The binder, a nanobody, covers a largely helical surface of a PIN domain protein from Spirochaetota, where exposed phenylalanines lie among charged side chains beside a proline-bearing loop. No experiment stands behind what follows: structures and binding outcomes alike are predictions.

Target: MSFEIESKLLIQEQIKKGYFNLVWSFILDFENEENPYEDIKESVKNWKKISKEFVQPEDVIRIKANELRKKYGFGAKDSLHISCALYSQCDYLLTTDKKMIKKGLSLNHIKILNPIQFVAQMEEENDQ

Starting nanobody: EVQLVESGGGLVQAGGSLRLSCVASGITLSGDFMAWYRQPPGNERDWVATILGSNTYYADSVKGRFTVSRDNAKNTLYLQMNSLEPEDTATYYCWDFDYDIWGQGTLVTVSS

Co-folded model of the target and the binder:
Amino acid sequence: MSFEIESKLLIQEQIKKGYFNLVWSFILDFENEENPYEDIKESVKNWKKISKEFVQPEDVIRIKANELRKKYGFGAKDSLHISCALYSQCDYLLTTDKKMIKKGLSLNHIKILNPIQFVAQMEEENDQ
Amino acid sequence: EVQLVESGGGLVQAGGSLRLSCVASGITLSGDFMAWYRQPPGNERDWVATILGSNTYYADSVKGRFTVSRDNAKNTLYLQMNSLEPEDTATYYCWDFDYDIWGQGTLVTVSS
Repeated sequence: MSFEIESKLLIQEQIKKGYFNLVWSFILDFENEENPYEDIKESVKNWKKISKEFVQPEDVIRIKANELRKKYGFGAKDSLHISCALYSQCDYLLTTDKKMIKKGLSLNHIKILNPIQFVAQMEEENDQ
Repeated sequence: EVQLVESGGGLVQAGGSLRLSCVASGITLSGDFMAWYRQPPGNERDWVATILGSNTYYADSVKGRFTVSRDNAKNTLYLQMNSLEPEDTATYYCWDFDYDIWGQGTLVTVSS
């Protein structure tokens, strides 16, 4: 079993136990709908089921997303993901998109990590 | 040139219905991500409804009364507005995500 799969399962259990709050959004719905693999679609829907908040496409989301596109060079869909996360005051945005993670290093108010990086950081903080 | 043109606005009495259309020219609507917004007189523009893939989303103030839909054959986005209230009075705009463009708007006036 890959470390990434194990990390995702651990994060889900921590959310179910109430240690983390998961925020879902309209853009996450859209991207899952585009996925051609039905077993992956269903796995992703399980994440939605354990979310505590759903972000709708309010105008402030669009305005901030446009700012992110123009000032920081994020792609159109990536800027919506970040905008939704900022709107909900998320501490983290978890993704496997390496380009998004690298560009996100320029942001001050949110950390963009993959699930493995997130788990490693949480374990490091617990060792303090 | 890429343009969005809204139509179907007008004067309607409270409780009435209108259907707005947004026709695109110079592009083929992707149909993936489009939205309706409105700007009440003297106020900021507000989100109304979004169509994104097969999903639709509505502001709380219009949920159950408004329906967004799309006809790809006609390259047209629709907003069906039922049970209209005076608070729905606004200029209605359609917006396309891929091109980040707006129409010029169509005025809806709901009288009591």

Residues are numbered sequentially along each chain, not by an antibody scheme. The starting nanobody is the first running best.

Candidate 1 is Ser54→Asp in CDR2, where the serine hydrogen-bonds to target Glu33. Predicted binding strength is lower than for the running best. The variant has no reliable pose, but an acid beside Glu33 plausibly trades a hydrogen bond for repulsion.

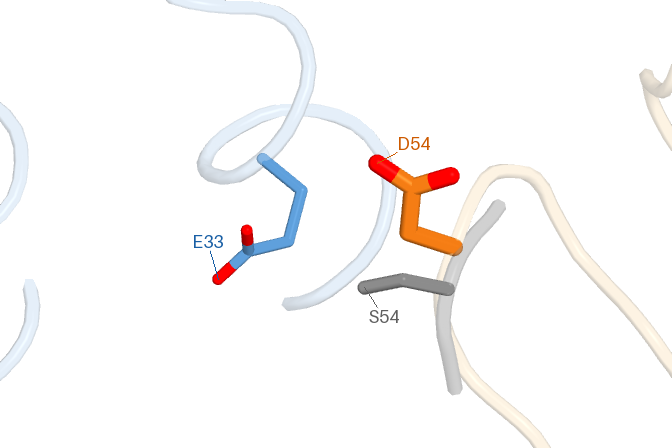
Ser54→Asp beside target Glu33, with the old side chain gray, the new one orange and the target residue blue. Throughout, dashed lines are the polar contacts of just the one model drawn; the text counts only contacts that most of the models share.

Candidate 2, Ser54→Thr, replaces the same partner of Glu33. The model estimates that this diminishes binding. Threonine only grazes the glutamate, perhaps because its methyl group turns the hydroxyl away. Ser54 stays.

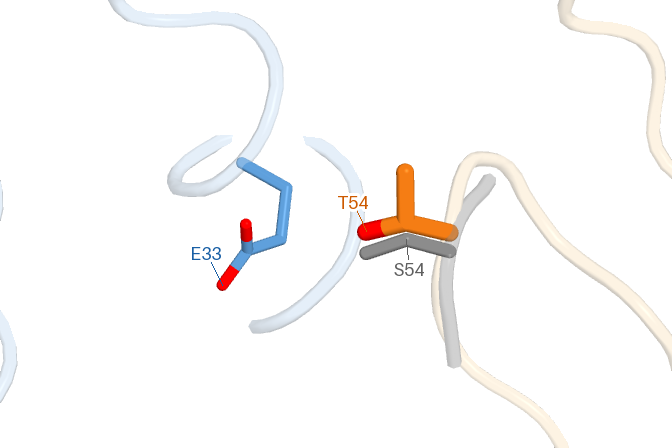
Ser54→Thr beside target Glu33.

Candidate 3 is Leu52→Arg, at a CDR2 leucine resting against target Phe26 and Phe30. Should it be made, recognition is expected to deteriorate sharply. No dependable placement emerges. A charged group is likely a poor substitute for hydrocarbon over two aromatic rings.

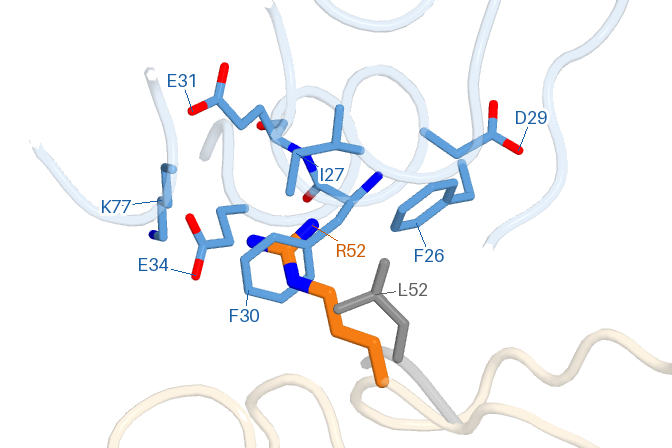
Leu52→Arg, laid onto the earlier pose, with target residues including Phe26, Phe30 and Lys77.

Candidate 4 is Tyr57→Thr. This CDR2 tyrosine lies against target Phe26, Phe54 and Pro57 and hydrogen-bonds to Asp29. Once threonine is introduced, the nanobody becomes a much weaker binder in the model. Its position is uncertain, but threonine is probably too short to span those partners.

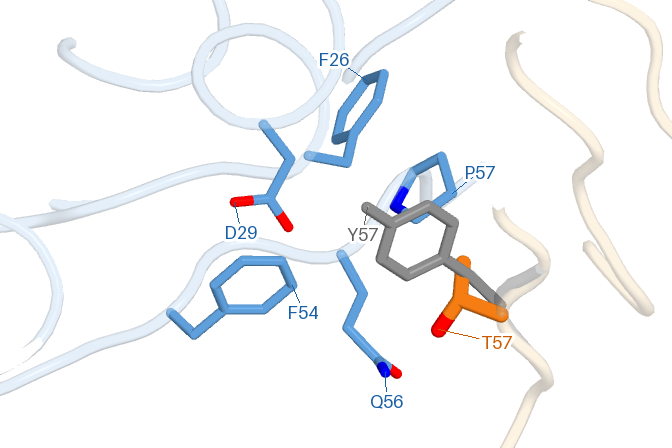
Tyr57→Thr, laid onto the earlier pose, with target Phe26, Asp29, Phe54, Gln56 and Pro57.

Candidate 5, Gly53→Asp, is built at a CDR2 glycine that just brushes target Phe30. It is predicted to be by far the weaker binder. With no trustworthy pose, the cause is open: the loop may need glycine's flexibility, or the target's nearby Glu33 and Glu34 may repel the acid.

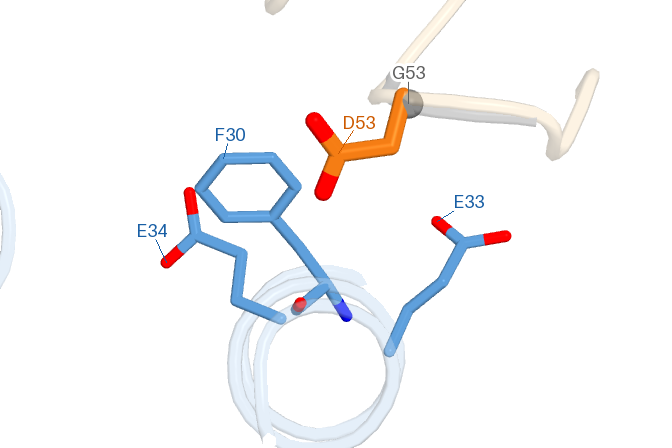
Gly53→Asp, laid onto the earlier pose, with target Phe30, Glu33 and Glu34.

Candidate 6 pairs Asp32→Leu with Tyr57→Asp. Asp32, in CDR1, touches target Phe30 and sits near the like charge of Glu34, while Tyr57 bridges the target's aromatic patch and loop. Computed binding strength falls far below that of the running best, and the pose is unresolved. Neither mutation is isolated, though losing the tyrosine was already costly in candidate 4.

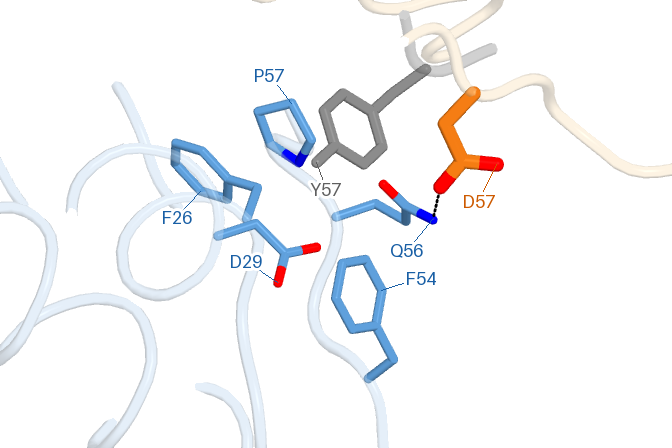
Tyr57→Asp with target Phe26, Asp29, Phe54, Gln56 and Pro57.

Candidate 7 combines Phe33→Asp and Ser54→Ala. The CDR1 phenylalanine contacts target Phe26 and Leu80, and the serine bonds to target Glu33. The model estimates that the pair greatly diminishes binding, and it finds no convincing arrangement. Lost nonpolar contact, the lost hydroxyl or both could be responsible.

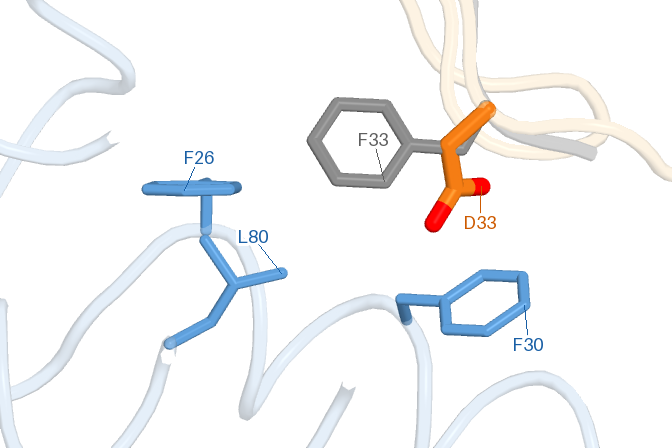
Phe33→Asp, laid onto the earlier pose, with target Phe26, Phe30 and Leu80.

Candidate 8 is Tyr58→Arg, at a CDR2 residue that skims target Gln56. With this mutation, recognition is predicted to continue essentially unaltered. Arginine makes no lasting contact, suggesting that this side chain matters little to the interface. The starting nanobody remains the running best.

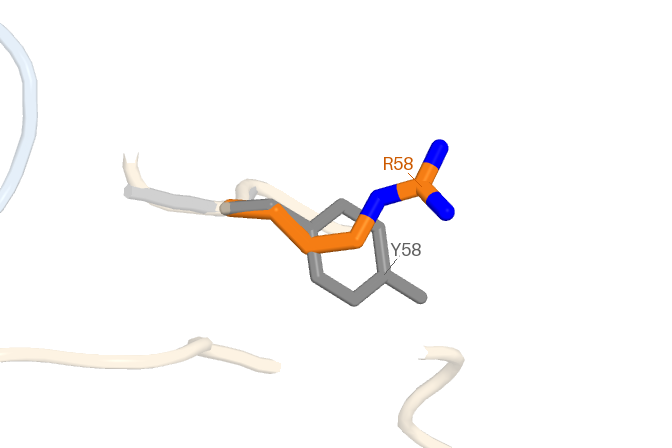
Tyr58→Arg, with no target residue close enough to be drawn.

Candidate 9 joins Gly53→Phe, at the edge of target Phe30, to Tyr57→Ile, at the ring that meets target Phe26, Phe54 and Pro57. Once both are introduced, the nanobody becomes a far weaker predicted binder and cannot be placed reliably. Crowding at 53 and loss of the tyrosine are both plausible causes.

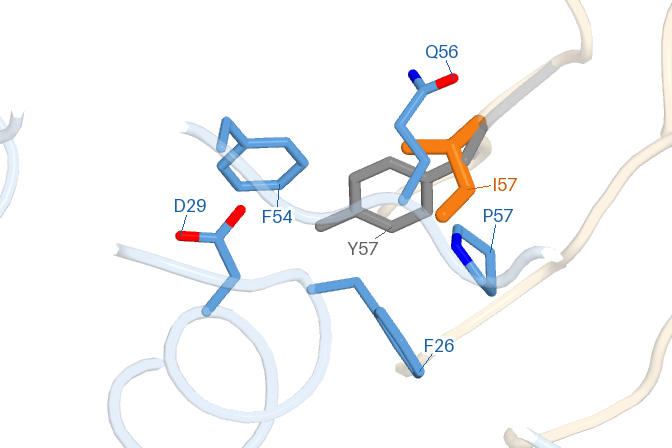
Tyr57→Ile, laid onto the earlier pose, with target Phe26, Asp29, Phe54, Gln56 and Pro57.

Candidate 10, Leu52→Ile, moves the branch point of the side chain lying on target Phe26 and Phe30. It is modelled as the stronger binder and becomes the running best. Isoleucine keeps both contacts, and binder Asn55 gains a hydrogen bond to target Glu33. Branching nearer the backbone may settle the loop while keeping the nonpolar character that arginine lacked.

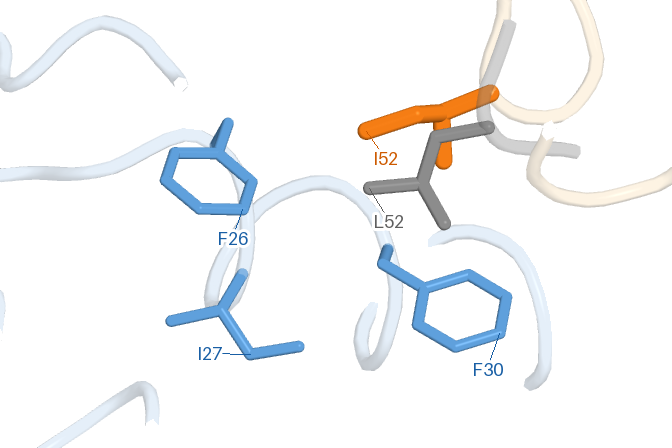
Leu52→Ile with target Phe26, Ile27 and Phe30.

Candidate 11 adds Phe33→Leu and Asn55→Leu, replacing the CDR1 ring against target Phe26 and Leu80 and the CDR2 amide bonded to target Glu33. Predicted binding strength is higher than for the running best, so both are carried forward. Leu33 retains Phe26, and Leu55 lies across target Asp29, Phe30 and Glu33. Binder Tyr37 now meets target Arg62, and binder Phe97 meets target Arg69, also bonding to it through the backbone. Broader packing may outweigh the lost hydrogen bond, but the two mutations cannot be credited separately.

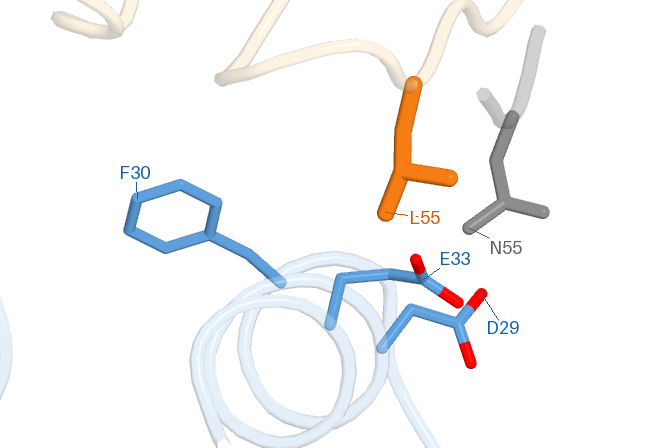
Asn55→Leu with target Asp29, Phe30 and Glu33.

Candidate 12 is Thr50→Ile, at a CDR2 threonine seated against target Pro57. The model estimates that binding is greatly diminished. Isoleucine still touches the proline, but binder Tyr57 no longer does, and two hydrogen bonds disappear: binder Trp47 to the Pro57 backbone, and the binder's Tyr58 backbone to target Gln56. Gains elsewhere, including a salt bridge from binder Asp100 to target Arg62, do not compensate. The extra bulk may push the target loop away.

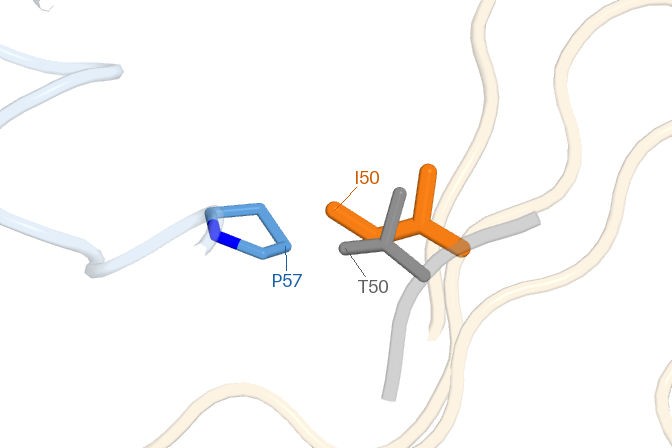
Thr50→Ile beside target Pro57.

Candidate 13, Thr50→Phe, puts a ring at that same Pro57 contact. Should it be made, predicted recognition deteriorates steeply. The ring reaches the proline, but the Tyr58 bond is lost again, as are the contacts of binder Tyr37 with target Arg62 and binder Trp47 with target Glu58. Space here appears tight, and Thr50 stays.

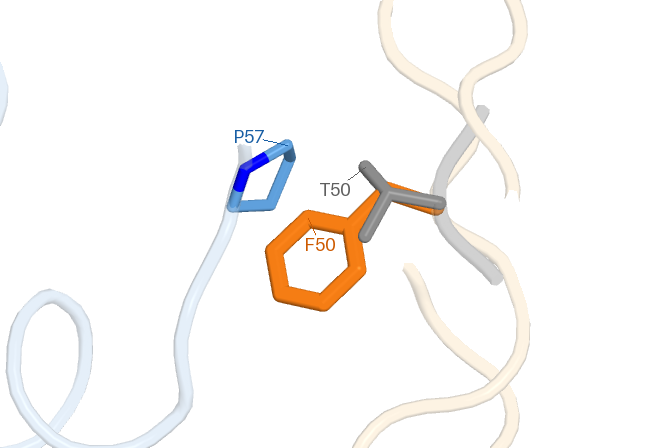
Thr50→Phe beside target Pro57.

Candidate 14 is Leu55→Phe, where leucine covers target Asp29, Phe30 and Glu33. With the ring introduced, the nanobody becomes a weaker binder by computation. Phenylalanine keeps those neighbours, yet binder Tyr37 leaves target Arg62 and binder Trp47 loses its bond to target Pro57. Accommodating the ring may shift the whole nanobody a little.

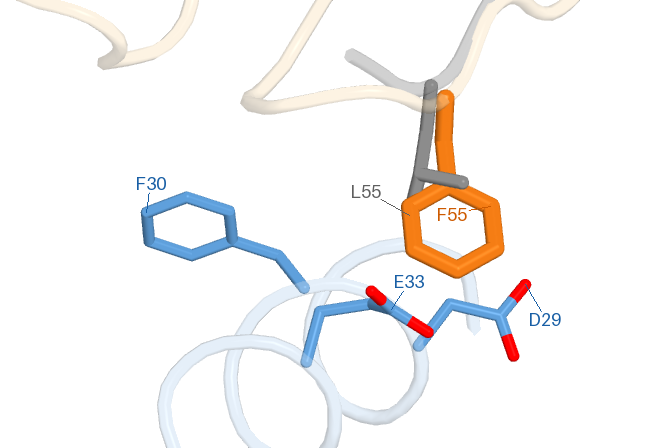
Leu55→Phe with target Asp29, Phe30 and Glu33.

Candidate 15, Trp95→Ile, is built at the CDR3 tryptophan lying against target Arg62. It is predicted to be much the weaker binder. Isoleucine scarcely reaches the arginine. Binder Phe97 trades its packing against target Arg69 for Arg62, while binder Tyr37 loses Arg62 and Tyr58 its backbone bond. The broad indole probably supports the arginine as a small aliphatic group cannot.

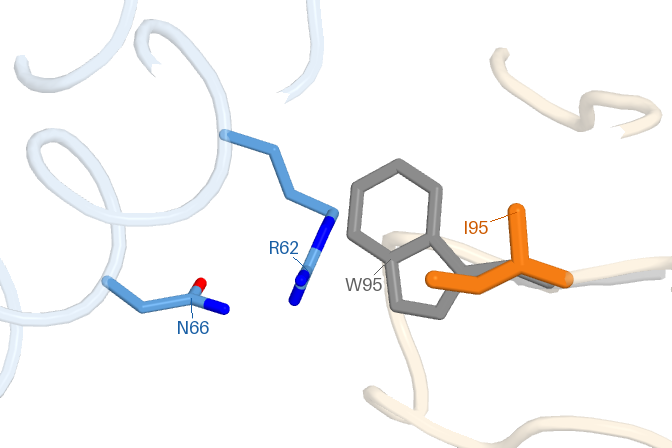
Trp95→Ile with target Arg62 and Asn66.

Candidate 16 is Tyr57→Trp, enlarging the ring that touches target Phe26, Phe54 and Pro57 and bonds to Asp29. Modelled binding strength is far lower than for the running best. Tryptophan keeps the nonpolar partners but loses the Asp29 bond, and neighbouring Tyr58 loses its bond to target Gln56. The site seems to need tyrosine's particular size and hydroxyl.

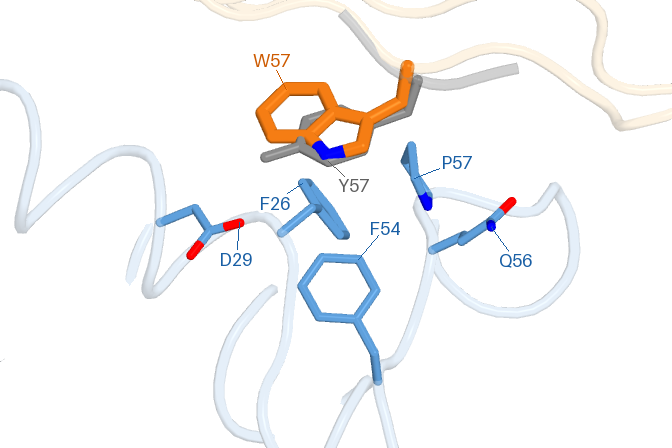
Tyr57→Trp with target Phe26, Asp29, Phe54, Gln56 and Pro57.

Candidate 17 is Phe97→Tyr in CDR3. The phenylalanine sits among target Ala65, Arg69, Ala76 and Leu80, with its backbone bonded to Arg69. The model estimates that the mutation boosts binding, and it joins the running best. Tyrosine preserves those contacts and adds a hydrogen bond to the Ala76 backbone, the likely source of the gain.

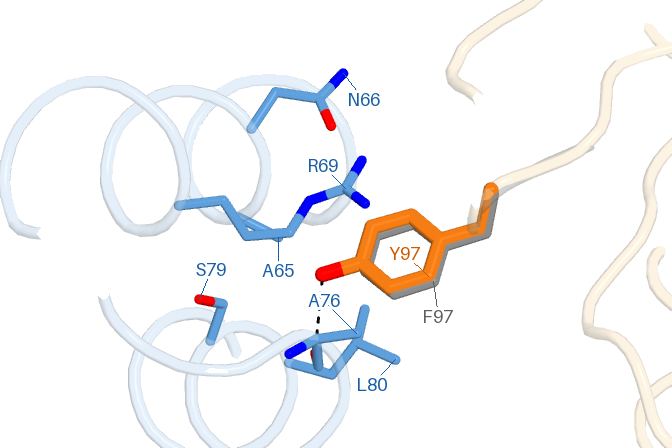
Phe97→Tyr with target Ala65, Asn66, Arg69, Ala76, Ser79 and Leu80.

Candidate 18, Tyr97→Met, puts a flexible chain in place of the ring bonded to target Ala76. If it is made, recognition is expected to deteriorate. Methionine still touches Ala76 and Leu80 and keeps the backbone bond to Arg69, but gives up the Ala76 bond and the packing against Ala65 and Arg69. It presumably fills the site less completely, and Tyr97 stays.

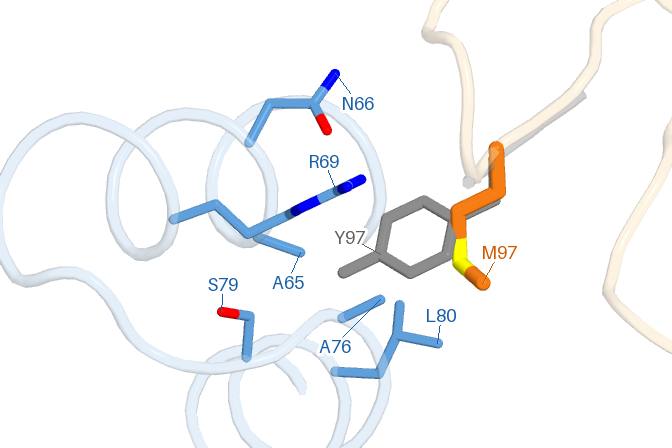
Tyr97→Met with target Ala65, Asn66, Arg69, Ala76, Ser79 and Leu80.

Candidate 19 is Thr50→Tyr, again at the threonine against target Pro57. Once it is introduced, the nanobody becomes a much weaker binder in the prediction. The proline contact survives, but the binder's Tyr58 backbone bond to target Gln56 is lost, as with isoleucine and phenylalanine. Excess size is the likely common cause.

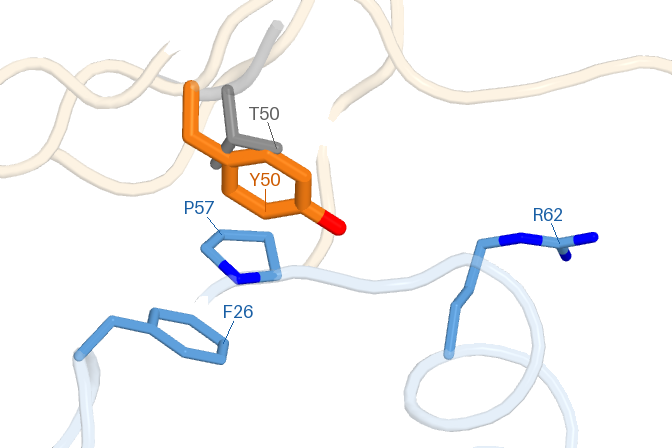
Thr50→Tyr with target Phe26, Pro57 and Arg62.

The overall best is candidate 17, carrying Phe33→Leu, Leu52→Ile, Asn55→Leu and Phe97→Tyr. It is predicted to bind far better than the start, with a confidently modelled interface.

Final nanobody: EVQLVESGGGLVQAGGSLRLSCVASGITLSGDLMAWYRQPPGNERDWVATIIGSLTYYADSVKGRFTVSRDNAKNTLYLQMNSLEPEDTATYYCWDYDYDIWGQGTLVTVSS

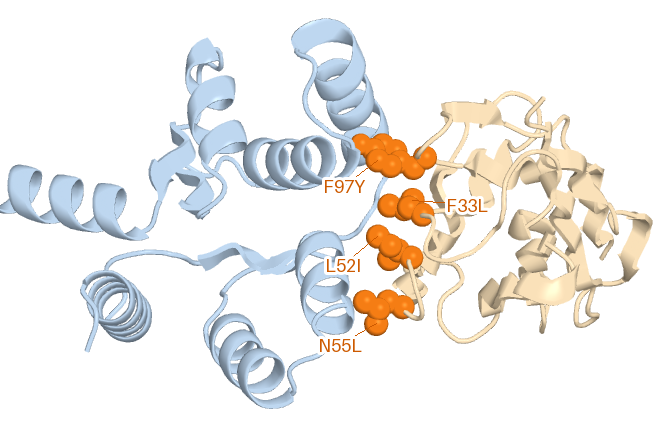
The whole final complex, target pale blue and binder pale orange, with side chains that differ from the start as orange spheres.

Over the target's Phe26 and Phe30, the predictions favor medium-sized aliphatic side chains: isoleucine at binder position 52 and leucines at 33 and 55, the latter two introduced only as a pair. Binder Tyr57 links this patch to the target's Pro57 loop, supplying both a ring and a hydroxyl for target Asp29. Along that loop, a small threonine at 50 appears to leave room for hydrogen bonds from binder Trp47 and the Tyr58 backbone.

On the helical surface beyond the loop, the predictions favor aromatics: Trp95, joined by framework Trp102, against target Arg62, and a tyrosine at 97 that reaches the backbone of target Ala76. Binder Asp100 also bonds to target Asn66 and Lys70, though its contribution is untested.

The predictions argue for keeping Gly53 and Ser54 and against placing acids there, near the target's Glu33. They also disfavor arginine at 52, larger residues at 50, phenylalanine at 55, the aliphatic replacements tried at 95 and 97, and every substitute tried for Tyr57.